The target is a bacterial oxidoreductase.

Target sequence: MDLPDIYEFHGDWTTYVEELYEIYLETIVNDKTLKFENLPIRTRFKPMTDGKGYGFWHIISDGEEEDERDIDFRRCERLPWVHYCIKNAKQPPAPISWWKNKRGSKTHIVILNEDNGFVIILEERKDYYLLKTAYVARSRRLKDLKKERDKYWGL

Starting antibody Fv, with VH and VL each numbered sequentially: VH: QVQLPESGPRLVKPSETLSLTCSVSGEGASIINARWTWIRQHPGKGLEWIGNIYSIGLTKYSPSLKTRLTISIDTSKNQFYLRLNSATAADTAVYYCARSLYVLDSEGFLVAIIAVWGQGTTVTVSS VL: DIVMTQSPLSLPVTPGEPASISCRSSQSLVYSGDESFLDWYLQKPGQSPQLLIYLVSNRFSGVPDRFSGSGSGTYFTLKISRVEAEDVGVYYCMQDLVYPFTFGQGTKVEIK

Predicted complex (target, then binder):
């Protein structure tokens, strides 16, 4: 299957955020066939903001503090890519590839679509991966990410 | 309280299109952020899931019906629809629309369940 | 498709007595952890189906505590501790782990 089209912002945030939440619910929360390396993908629900789960807000916004998060419309529009990129992530060489990144006691999975710079971050858990965030890497960051991937795989 | 009356022709000729409407009402009912479902029940047999839709048109279809099936939604009318092309006698059934609710599992993850059903409408496919 | 198989298909009961219905899936219904994606519905005569139990053992709002569910993986049981006349109808198990969602054949519970 091909990379889905972006879900373009149409100018009305109130309606758009509800539509994005439907995409999130169906493609990430409800699709039990969505897996990475044969383990399921989960997202955090609590705490909620405006009736929507924590994991949703972290996918579509930027910022380290929950109450200071800024909506990132480039992330919003690319929400449909999250499912596709997780499902198609492979060991390089591949258009969409992954590697591990240790951060203290936690291990993150980085998934990169190198054609467009879309990045997904998963956190490794005992029997599932927790979807942490997604973003679009700019060309300098994209170069750094490719170097990290190549180092991990010995390329 | 959400109400989900189904409506449409009770008799459909073979090879024609079966078309049904689910009207969503009650509580100033909003069709947004819910998973809407069609399910049917064949005479003397069990229940069969047909498909799901969200307000933005995101759908999932039963593989056995997918080539003949269209589910659509009109948020301005608070309605969603079933179209099943090339009807046969095997499509004779009671058709239900339904709505999912969201609950938390024991680990606090969000799960959808099919919880609210319409009254059902009988469709017969016969000459 | 996950095939759901119920037993028995017909269950005559006497009011005040217990009843038990089993449901078996052709594949495990576990997603992550130990949660199984199995729900129970009751269709009373002349009515649409109504949700009784979700995620194996959770009673839906308004469902009497005489209904209980148990099981895991591929084998599940619905129990009615003391059957009442209003409990007659057809009971269905359903999996909603993977598309297409599938139902058991139904168990018809009726008064002897």
């Amino acid at each position: 299957m091909d990379l889905p089209d972006i879900y373009e912002f149409h100018g009305d945030w109130t309606t758009y955020v509800e539509e994005l939440y439907e995409i999130y619910l169906e493609t990430i929360v409800n699709d039990k066939t969505l897996k990475f390396e044969n383990l399921p993908i989960r997202t955090r629900f609590k705490p909620m903001t405006d009736g929507k789960g924590y994991g949703f807000w972290h996918i579509i916004s930027d910022g380290e503090e929950e109450d200071e998060r800024d909506i990132d419309f480039r992330r919003c529009e690319r929400l449909p890519w999250v499912h596709y990129c997780i499902k198609n992530a492979k060991q390089p060489p591949a258009p969409i590839s992954w590697w591990k990144n240790k951060r203290g006691s936690k291990t993150h999975i980085v998934i990169l679509n190198e054609d467009n710079g879309f990045v997904i971050i998963l956190e490794e858990r005992k029997d599932y991966y927790l979807l942490k965030t997604a973003y679009v890497a700019r060309s300098r960051r994209l170069k750094d990410l490719k170097k990290e991937r190549d180092k991990y795989w010995g390329l | 309280q959400v109400q989900l009356p189904e409506s449409g022709p009770r008799l459909v000729k073979p090879s024609e299109t079966l078309s049904l409407t689910c009207s969503v009402s009650g509580e100033g009912a909003s069709i947004i952020n819910a998973r809407w479902t069609w399910i049917r029940q064949h005479p003397g047999k069990g229940l069969e899931w047909i498909g799901n839709i969200y307000s933005i048109g995101l759908t999932k279809y039963s593989p056995s019906l997918k080539t003949r099936l269209t589910i659509s939604i009109d948020t301005s009318k608070n309605q969603f629809y079933l179209r099943l092309n090339s009807a046969t006698a095997a499509d004779t059934a009671v058709y239900y629309c339904a709505r999912s609710l969201y609950v938390l599992d024991s680990e606090g993850f969000l799960v959808a369940i099919i919880a609210v059903w319409g009254q059902g409408t009988t469709v017969t496919v016969s000459s | 498709d996950i095939v759901m198989t119920q037993s028995p298909l017909s269950l005559p009961v006497t009011p005040g007595e217990p009843a038990s219905i089993s449901c078996r899936s052709s594949q495990s219904l576990v997603y992550s952890g130990d949660e199984s994606f199995l729900d129970w519905y009751l269709q009373k005569p002349g009515q649409s189906p109504q949700l009784l139990i979700y995620l194996v053992s959770n009673r839906f709002s308004g469902v009497p505590d005489r209904f209980s569910g148990s099981g895991s993986g591929t084998y599940f049981t619905l129990k009615i501790s003391r059957v009442e006349a209003e409990d007659v109808g057809v009971y269905y198990c359903m999996q909603d782990l993977v598309y297409p969602f599938t139902f058991g054949q139904g168990t018809k519970v009726e008064i002897k």

All structures and binding effects described here were predicted by computer, not measured in a laboratory.

## Round 1: VH 110

The first swap put valine in place of VH Leu110, a CDR-H3 residue that rested against target Phe45. The result was a predicted loss. Valine still met Phe45 and also touched target Val29, so the shorter side chain may simply have filled this hydrophobic patch less well.

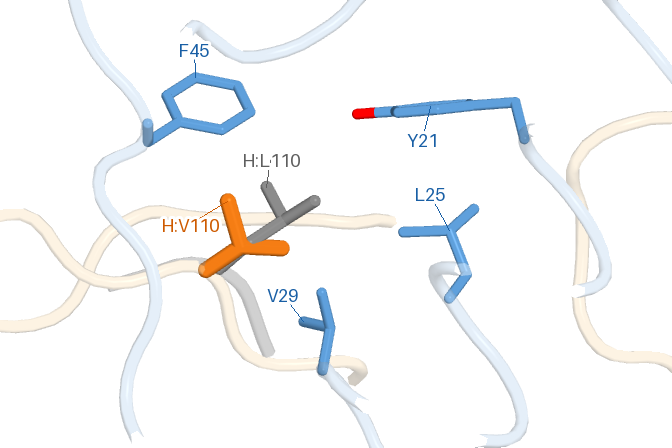
Valine in place of VH Leu110 near target Val29 and Phe45, with the old side chain gray, the new one orange and target residues blue. Only one of the repeated predictions is pictured each time, with dashes for its possible hydrogen bonds; a bond that most other predictions lack is treated as absent in the text.

## Round 2: VH 102

Arginine went in place of VH Tyr102, which lay against target Leu25 and hydrogen-bonded to target Asn30. Predicted binding was essentially unchanged, and the incumbent stayed. The Asn30 bond disappeared, as did one from VH Tyr54 to target Glu26. Arginine kept the Leu25 contact, perhaps the more important job.

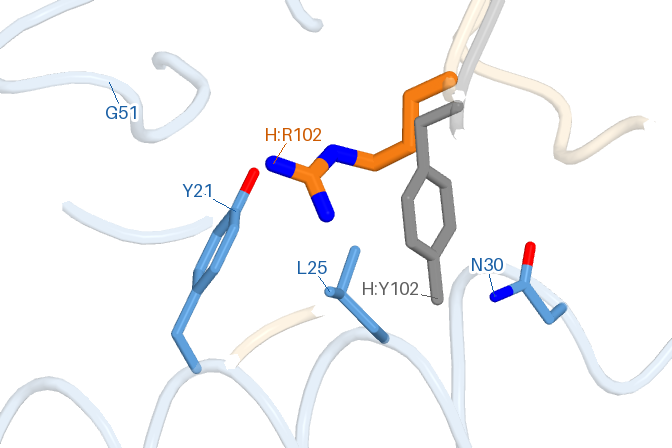
Arginine in place of VH Tyr102, with target Leu25 and Asn30.

## Round 3: VH 109

Aspartate was tried in place of VH Phe109, whose ring packed against target Arg42, Thr43 and Tyr128. This was predicted to diminish binding greatly. The complex could not be modelled reliably, but a small charged group was probably a poor substitute for a broad nonpolar ring, even beside an arginine.

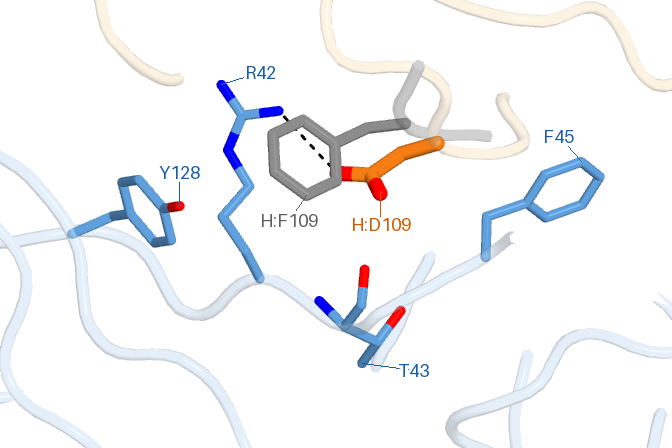
Aspartate in place of VH Phe109, with target Arg42, Thr43 and Tyr128.

## Round 4: VL 99

In CDR-L3, glutamate went in place of VL Tyr99, which only grazed target Glu26. The predicted effect was positive, and this design became the incumbent. Glu99 made no lasting contact with the target, but VH Lys60 gained a salt bridge to Glu26, suggesting an indirect benefit.

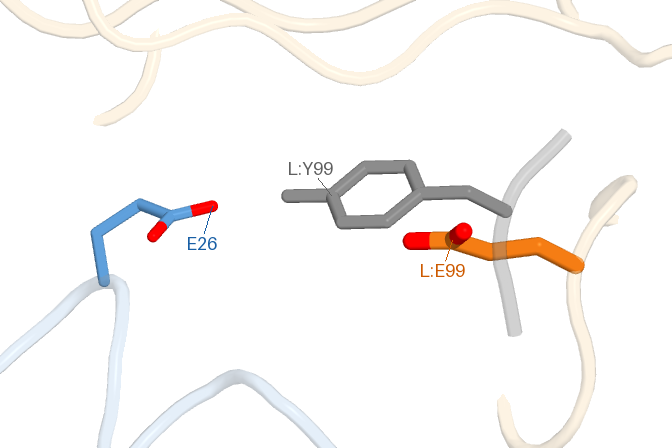
Glutamate in place of VL Tyr99, with target Glu26.

## Round 5: VH 109 and 111, VL 33

This round put leucine in place of VH Phe109, threonine in place of VH Val111 and tyrosine in place of VL Gly33. On the target, Phe109 had covered Arg42, Thr43 and Tyr128, Val111 had brushed Arg42, and the Gly33 backbone had bonded to Asp127.

Together they gave a large predicted loss, with no dependable binding arrangement. Removing the Phe109 ring was a plausible cause, though the swaps could not be separated.

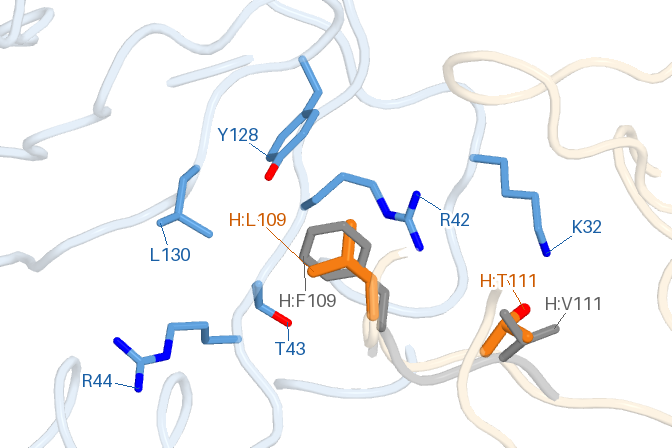
Leucine in place of VH Phe109 and threonine in place of VH Val111, with target Arg42, Thr43 and Tyr128.

## Round 6: VH 104, VL 32 and 33

Glutamate went in place of VH Leu104, proline in place of VL Ser32 and alanine in place of VL Gly33. Leu104 had touched target Phe45, Ser32 had bonded to target Arg42 and touched Tyr128, and Gly33 had bonded to target Asp127.

The combination was expected to hurt badly. Glu104 kept Phe45 and gained a salt bridge to target Lys46. Pro32 met target Pro40 and Asp127 and bonded to Arg42 through its backbone, but Ala33 lost the Asp127 bond. Charge beside Phe45 or a stiffened CDR-L1 may have outweighed the additions.

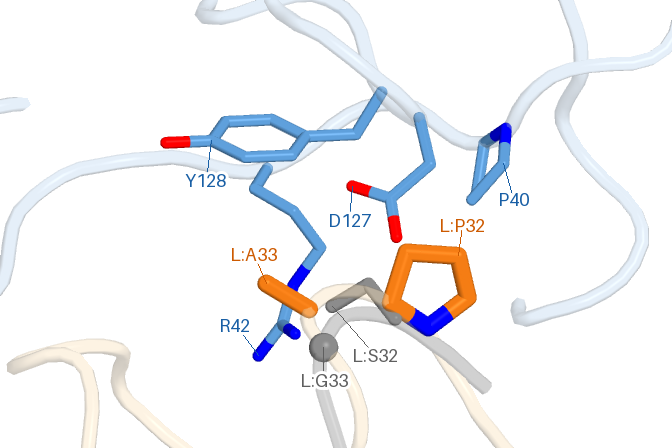
Proline in place of VL Ser32 and alanine in place of VL Gly33, with target Pro40, Arg42 and Asp127.

## Round 7: VH 102, VL 31 and 33

The swaps were leucine in place of VH Tyr102, phenylalanine in place of VL Tyr31 and arginine in place of VL Gly33. On the target, Tyr102 had engaged Leu25 and Asn30, Tyr31 had lain against Lys32, Pro40 and Arg42, and Gly33 had bonded to Asp127.

A large predicted loss followed. Most contacts survived, and Arg33 added packing on Asp127. The Asn30 bond went, but round 2 had tolerated that, so the contacts left this result unexplained.

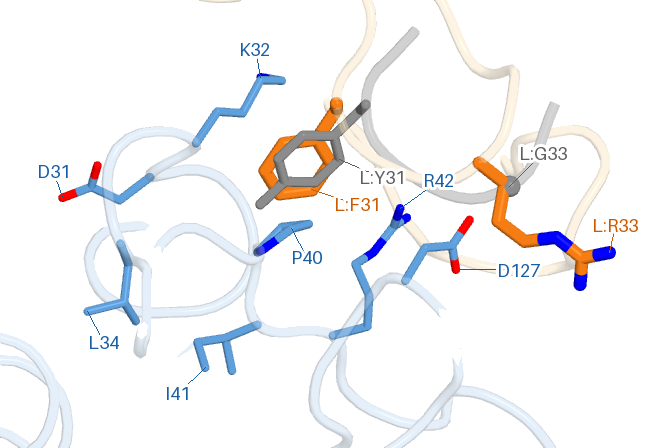
Phenylalanine in place of VL Tyr31 and arginine in place of VL Gly33, with target Lys32, Pro40, Arg42 and Asp127.

## Round 8: VH 34 and 56, VL 35

Glutamine went in place of VH Ala34, valine in place of VH Ile56 and threonine in place of VL Glu35. Ala34 had skimmed target Glu22, while Glu35 had no steady partner. Ile56 had packed on target Glu19, Glu22 and Ile23, with a backbone bond to Glu22.

The set was predicted to boost binding and became the incumbent. Val56 lost only Ile23, Gln34 and Thr35 hardly touched the target, and VH Arg35 moved near the like-charged target Lys32. None of this clearly explained the gain.

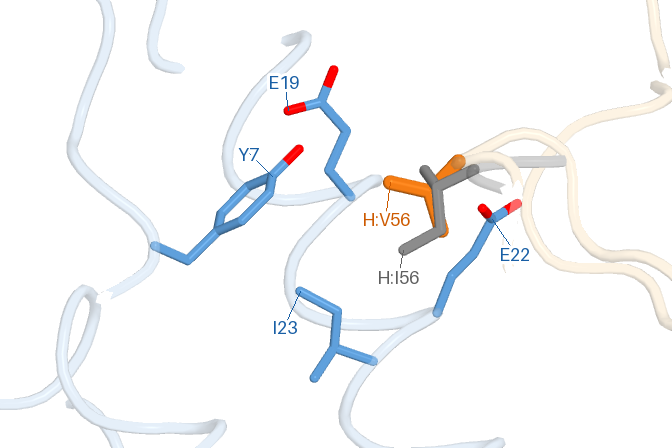
Valine in place of VH Ile56, with target Glu19, Glu22 and Ile23.

## Round 9: VH 54, 58, 60 and 109

VH received asparagine in place of Tyr54, isoleucine in place of Leu58, asparagine in place of Lys60 and leucine in place of Phe109. The first three, in CDR-H2, had collectively engaged target Glu22, Ile23, Glu26 and Asn30. Phe109 had covered target Arg42, Thr43, Tyr128 and Leu130.

The predicted effect was negative. Ile58 kept its partners, but Asn54 lost Glu26 and Asn30, Asn60 held Glu26 by only a hydrogen bond, and Leu109 lost Thr43 and Leu130. VH Ser55 and Val56 also lost backbone bonds to Glu22. New contacts, including a salt bridge from VH Arg35 to Glu26, apparently did not compensate.

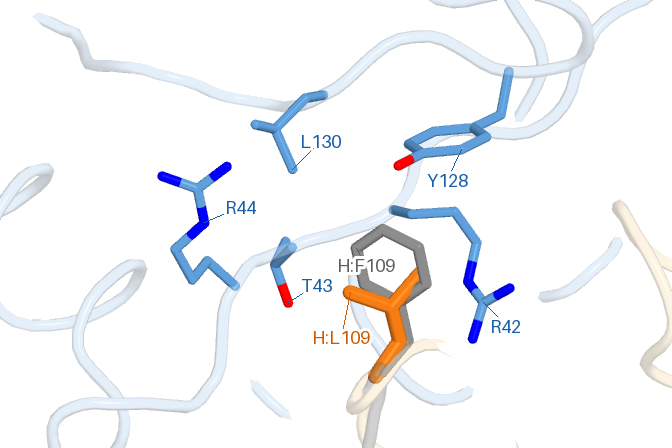
Leucine in place of VH Phe109, with target Arg42, Thr43, Tyr128 and Leu130.

## Round 10: VH 32 and 109, VL 37 and 96

VH took asparagine in place of Ile32, which touched target Glu18, and threonine in place of Phe109, which sat on the patch around target Arg42. VL took glutamate in place of Phe37 and tyrosine in place of Asp96, both contacts of target Lys32.

This was expected to hurt severely. No trustworthy complex emerged, possibly because three nonpolar contact residues turned polar at once.

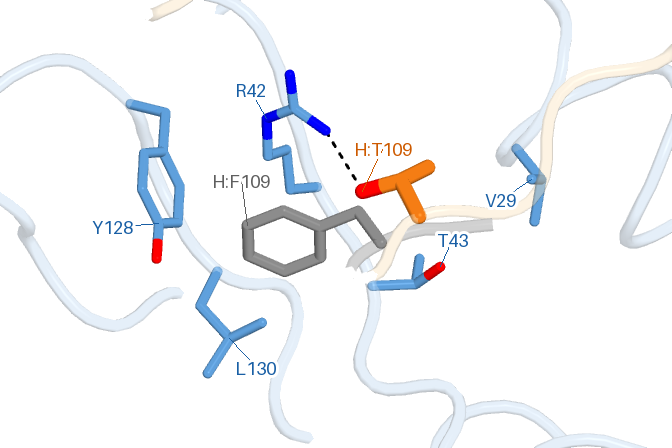
Threonine in place of VH Phe109, with target Arg42, Thr43, Tyr128 and Leu130.

## Round 11: VH 32 and 54, VL 32 and 96

VH received lysine in place of Ile32 and isoleucine in place of Tyr54, which between them touched target Glu18, Glu22, Glu26 and Asn30. VL received aspartate in place of Ser32 and lysine in place of Asp96, which had bonded to target Arg42 and Lys32, respectively.

The predicted loss was large, and the binder's position became uncertain. Repulsion between Lys96 and target Lys32 was one possible contributor.

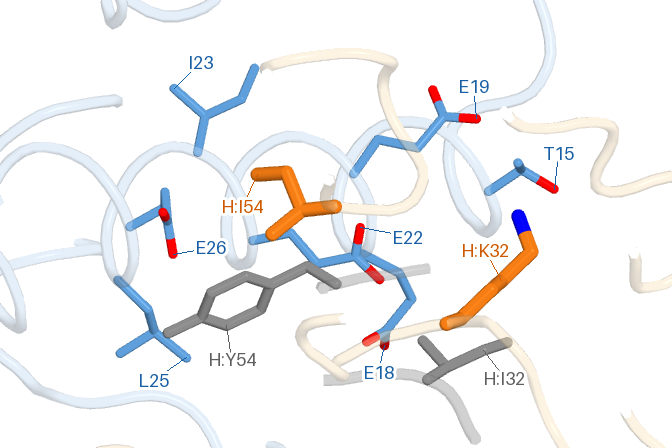
Isoleucine in place of VH Tyr54 and lysine in place of VH Ile32, with target Glu18, Glu22 and Glu26.

## Round 12: VH 109

Leucine in place of VH Phe109 was now tested alone, at the contact with target Arg42, Thr43, Tyr128 and Leu130. It was predicted to diminish binding sharply. Leucine reached only Arg42 and Tyr128, and the VH Lys60 salt bridge to target Glu26 vanished, although VH Leu104 and Glu107 each gained a contact.

Hydrophobicity alone seemed insufficient without the ring's breadth. Round 9 had included this swap with a smaller predicted loss, so its cost apparently depended on context.

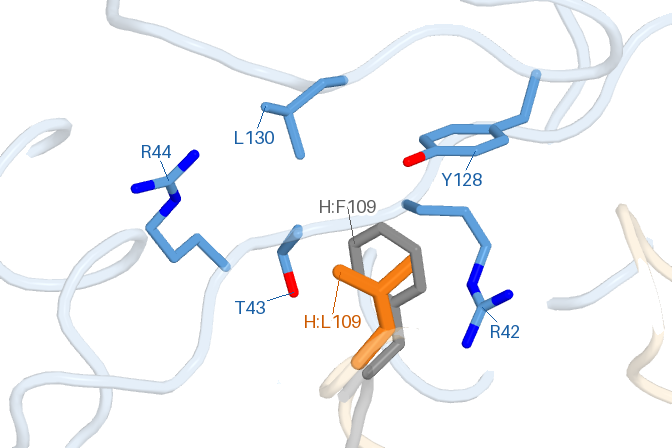
Leucine alone in place of VH Phe109, with target Arg42, Thr43, Tyr128 and Leu130.

## Round 13: VH 31

Leucine went in place of VH Ile31, a CDR-H1 residue in marginal contact with target Glu22. The predicted effect was neutral, and the incumbent stood. VH Lys60 gained a salt bridge to target Asp31, but leucine remained peripheral, which probably made the two isomers interchangeable.

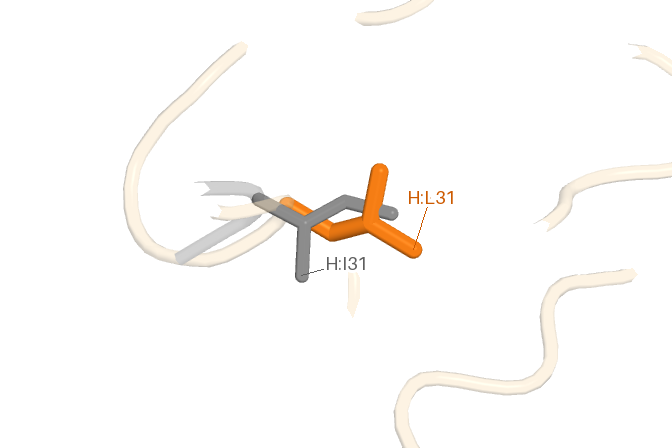
Leucine in place of VH Ile31, with no target residue near enough to draw.

## Round 14: VL 97

Phenylalanine was tried in place of VL Leu97, which leaned on target Lys32. It was expected neither to help nor to hurt, and was not kept. The ring preserved that contact, suggesting either side chain could cover the lysine's hydrocarbon stem. Elsewhere, VL Tyr31 bonded to the backbone of target Leu34, and one like-charge pairing replaced another.

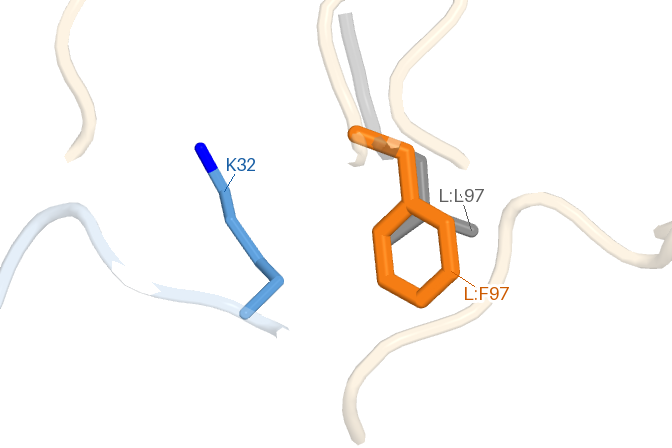
Phenylalanine in place of VL Leu97, with target Lys32.

## Round 15: VH 56

Isoleucine went back in place of VH Val56, which contacted target Glu19 and Glu22. Predicted binding held about level, leaving the incumbent unchanged. Isoleucine regained target Ile23, while VH Ile32 and Tyr54 lost some packing. Valine was therefore unlikely to have driven the predicted gain in round 8.

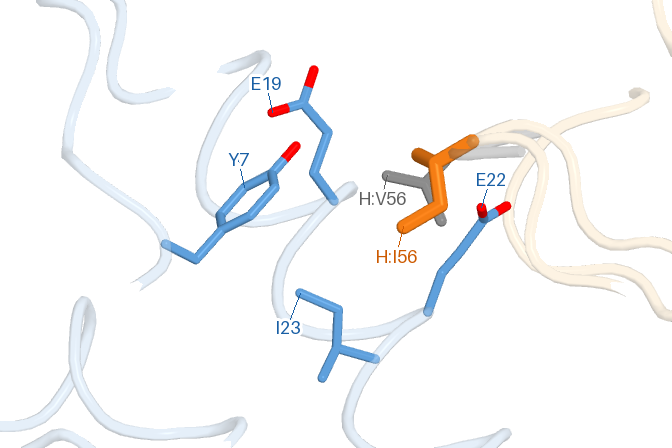
Isoleucine in place of VH Val56, with target Glu19, Glu22 and Ile23.

## Round 16: VH 33 and 101, VL 32 and 99

VH took glycine in place of Asn33 and aspartate in place of Leu101, while VL took valine in place of Ser32 and tyrosine in place of Glu99. Asn33 had engaged target Glu18, Tyr21 and Glu22, and Ser32 had bonded to target Arg42. The other two had no steady target contacts.

The outcome was a predicted gain and a new incumbent. Gly33 kept only its backbone bond to Glu22, and Asp101 made no lasting contact. Val32 packed on target Pro40, Tyr99 bonded to target Glu26, and VH Glu107 formed a salt bridge with Arg42. VH Arg35 moved away from target Lys32. These changes may have outweighed losing the VH Lys60 salt bridge and the VL Gly33 bond to target Asp127, but no single swap could be credited.

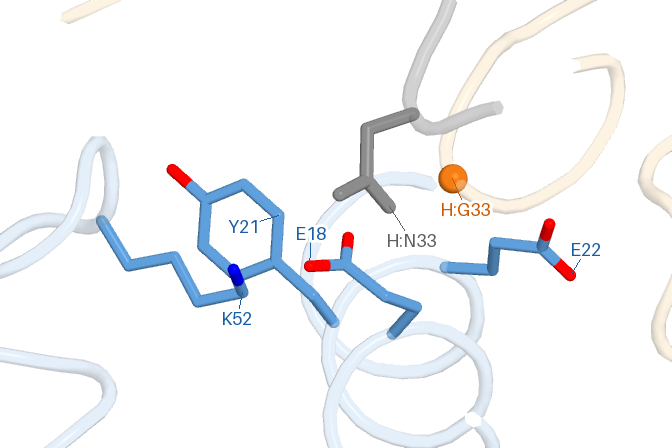
Glycine in place of VH Asn33, with target Glu18, Tyr21 and Glu22.

## The resulting design

The round 16 design was the overall best, with a confidently modelled interface and a large predicted gain over the start. It carried VH Gly33, Gln34, Val56 and Asp101 and VL Val32 and Thr35, while VL 99 had returned to tyrosine.

Final sequence: VH: QVQLPESGPRLVKPSETLSLTCSVSGEGASIIGQRWTWIRQHPGKGLEWIGNIYSVGLTKYSPSLKTRLTISIDTSKNQFYLRLNSATAADTAVYYCARSDYVLDSEGFLVAIIAVWGQGTTVTVSS VL: DIVMTQSPLSLPVTPGEPASISCRSSQSLVYVGDTSFLDWYLQKPGQSPQLLIYLVSNRFSGVPDRFSGSGSGTYFTLKISRVEAEDVGVYYCMQDLVYPFTFGQGTKVEIK

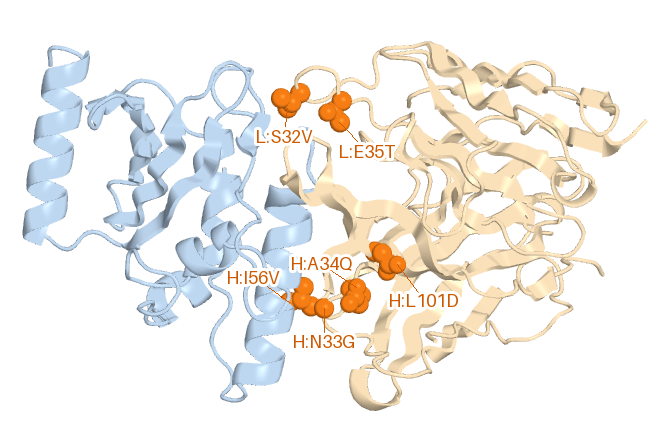
The final complex, with the target pale blue, the binder pale orange and side chains that differ from the start as orange spheres.

## What the target wants

The predictions most clearly favored a broad aromatic ring at VH 109, against target Arg42, Thr43 and Tyr128, and preferred leucine to valine at VH 110, beside target Phe45. The best model also kept VH Leu104 on Phe45 and paired VH Asp105 and Glu107 with Arg42.

Along the target's acidic helix, the favored design held Glu22 through backbone bonds from VH 33, 55 and 56, and Glu26 through the tyrosines at VH 54 and VL 99. Aromatic or aliphatic side chains at VL 31, 37 and 97 covered target Lys32. VH 31, 56 and 102 and VL 97 each tolerated an alternative.

The predictions argued against shrinking VH Phe109 or Leu110. They also suggested caution with VL Gly33 and Asp96 and VH Ile32 and Tyr54, although these were changed only in combinations. A new salt bridge alone was no assurance of a predicted gain.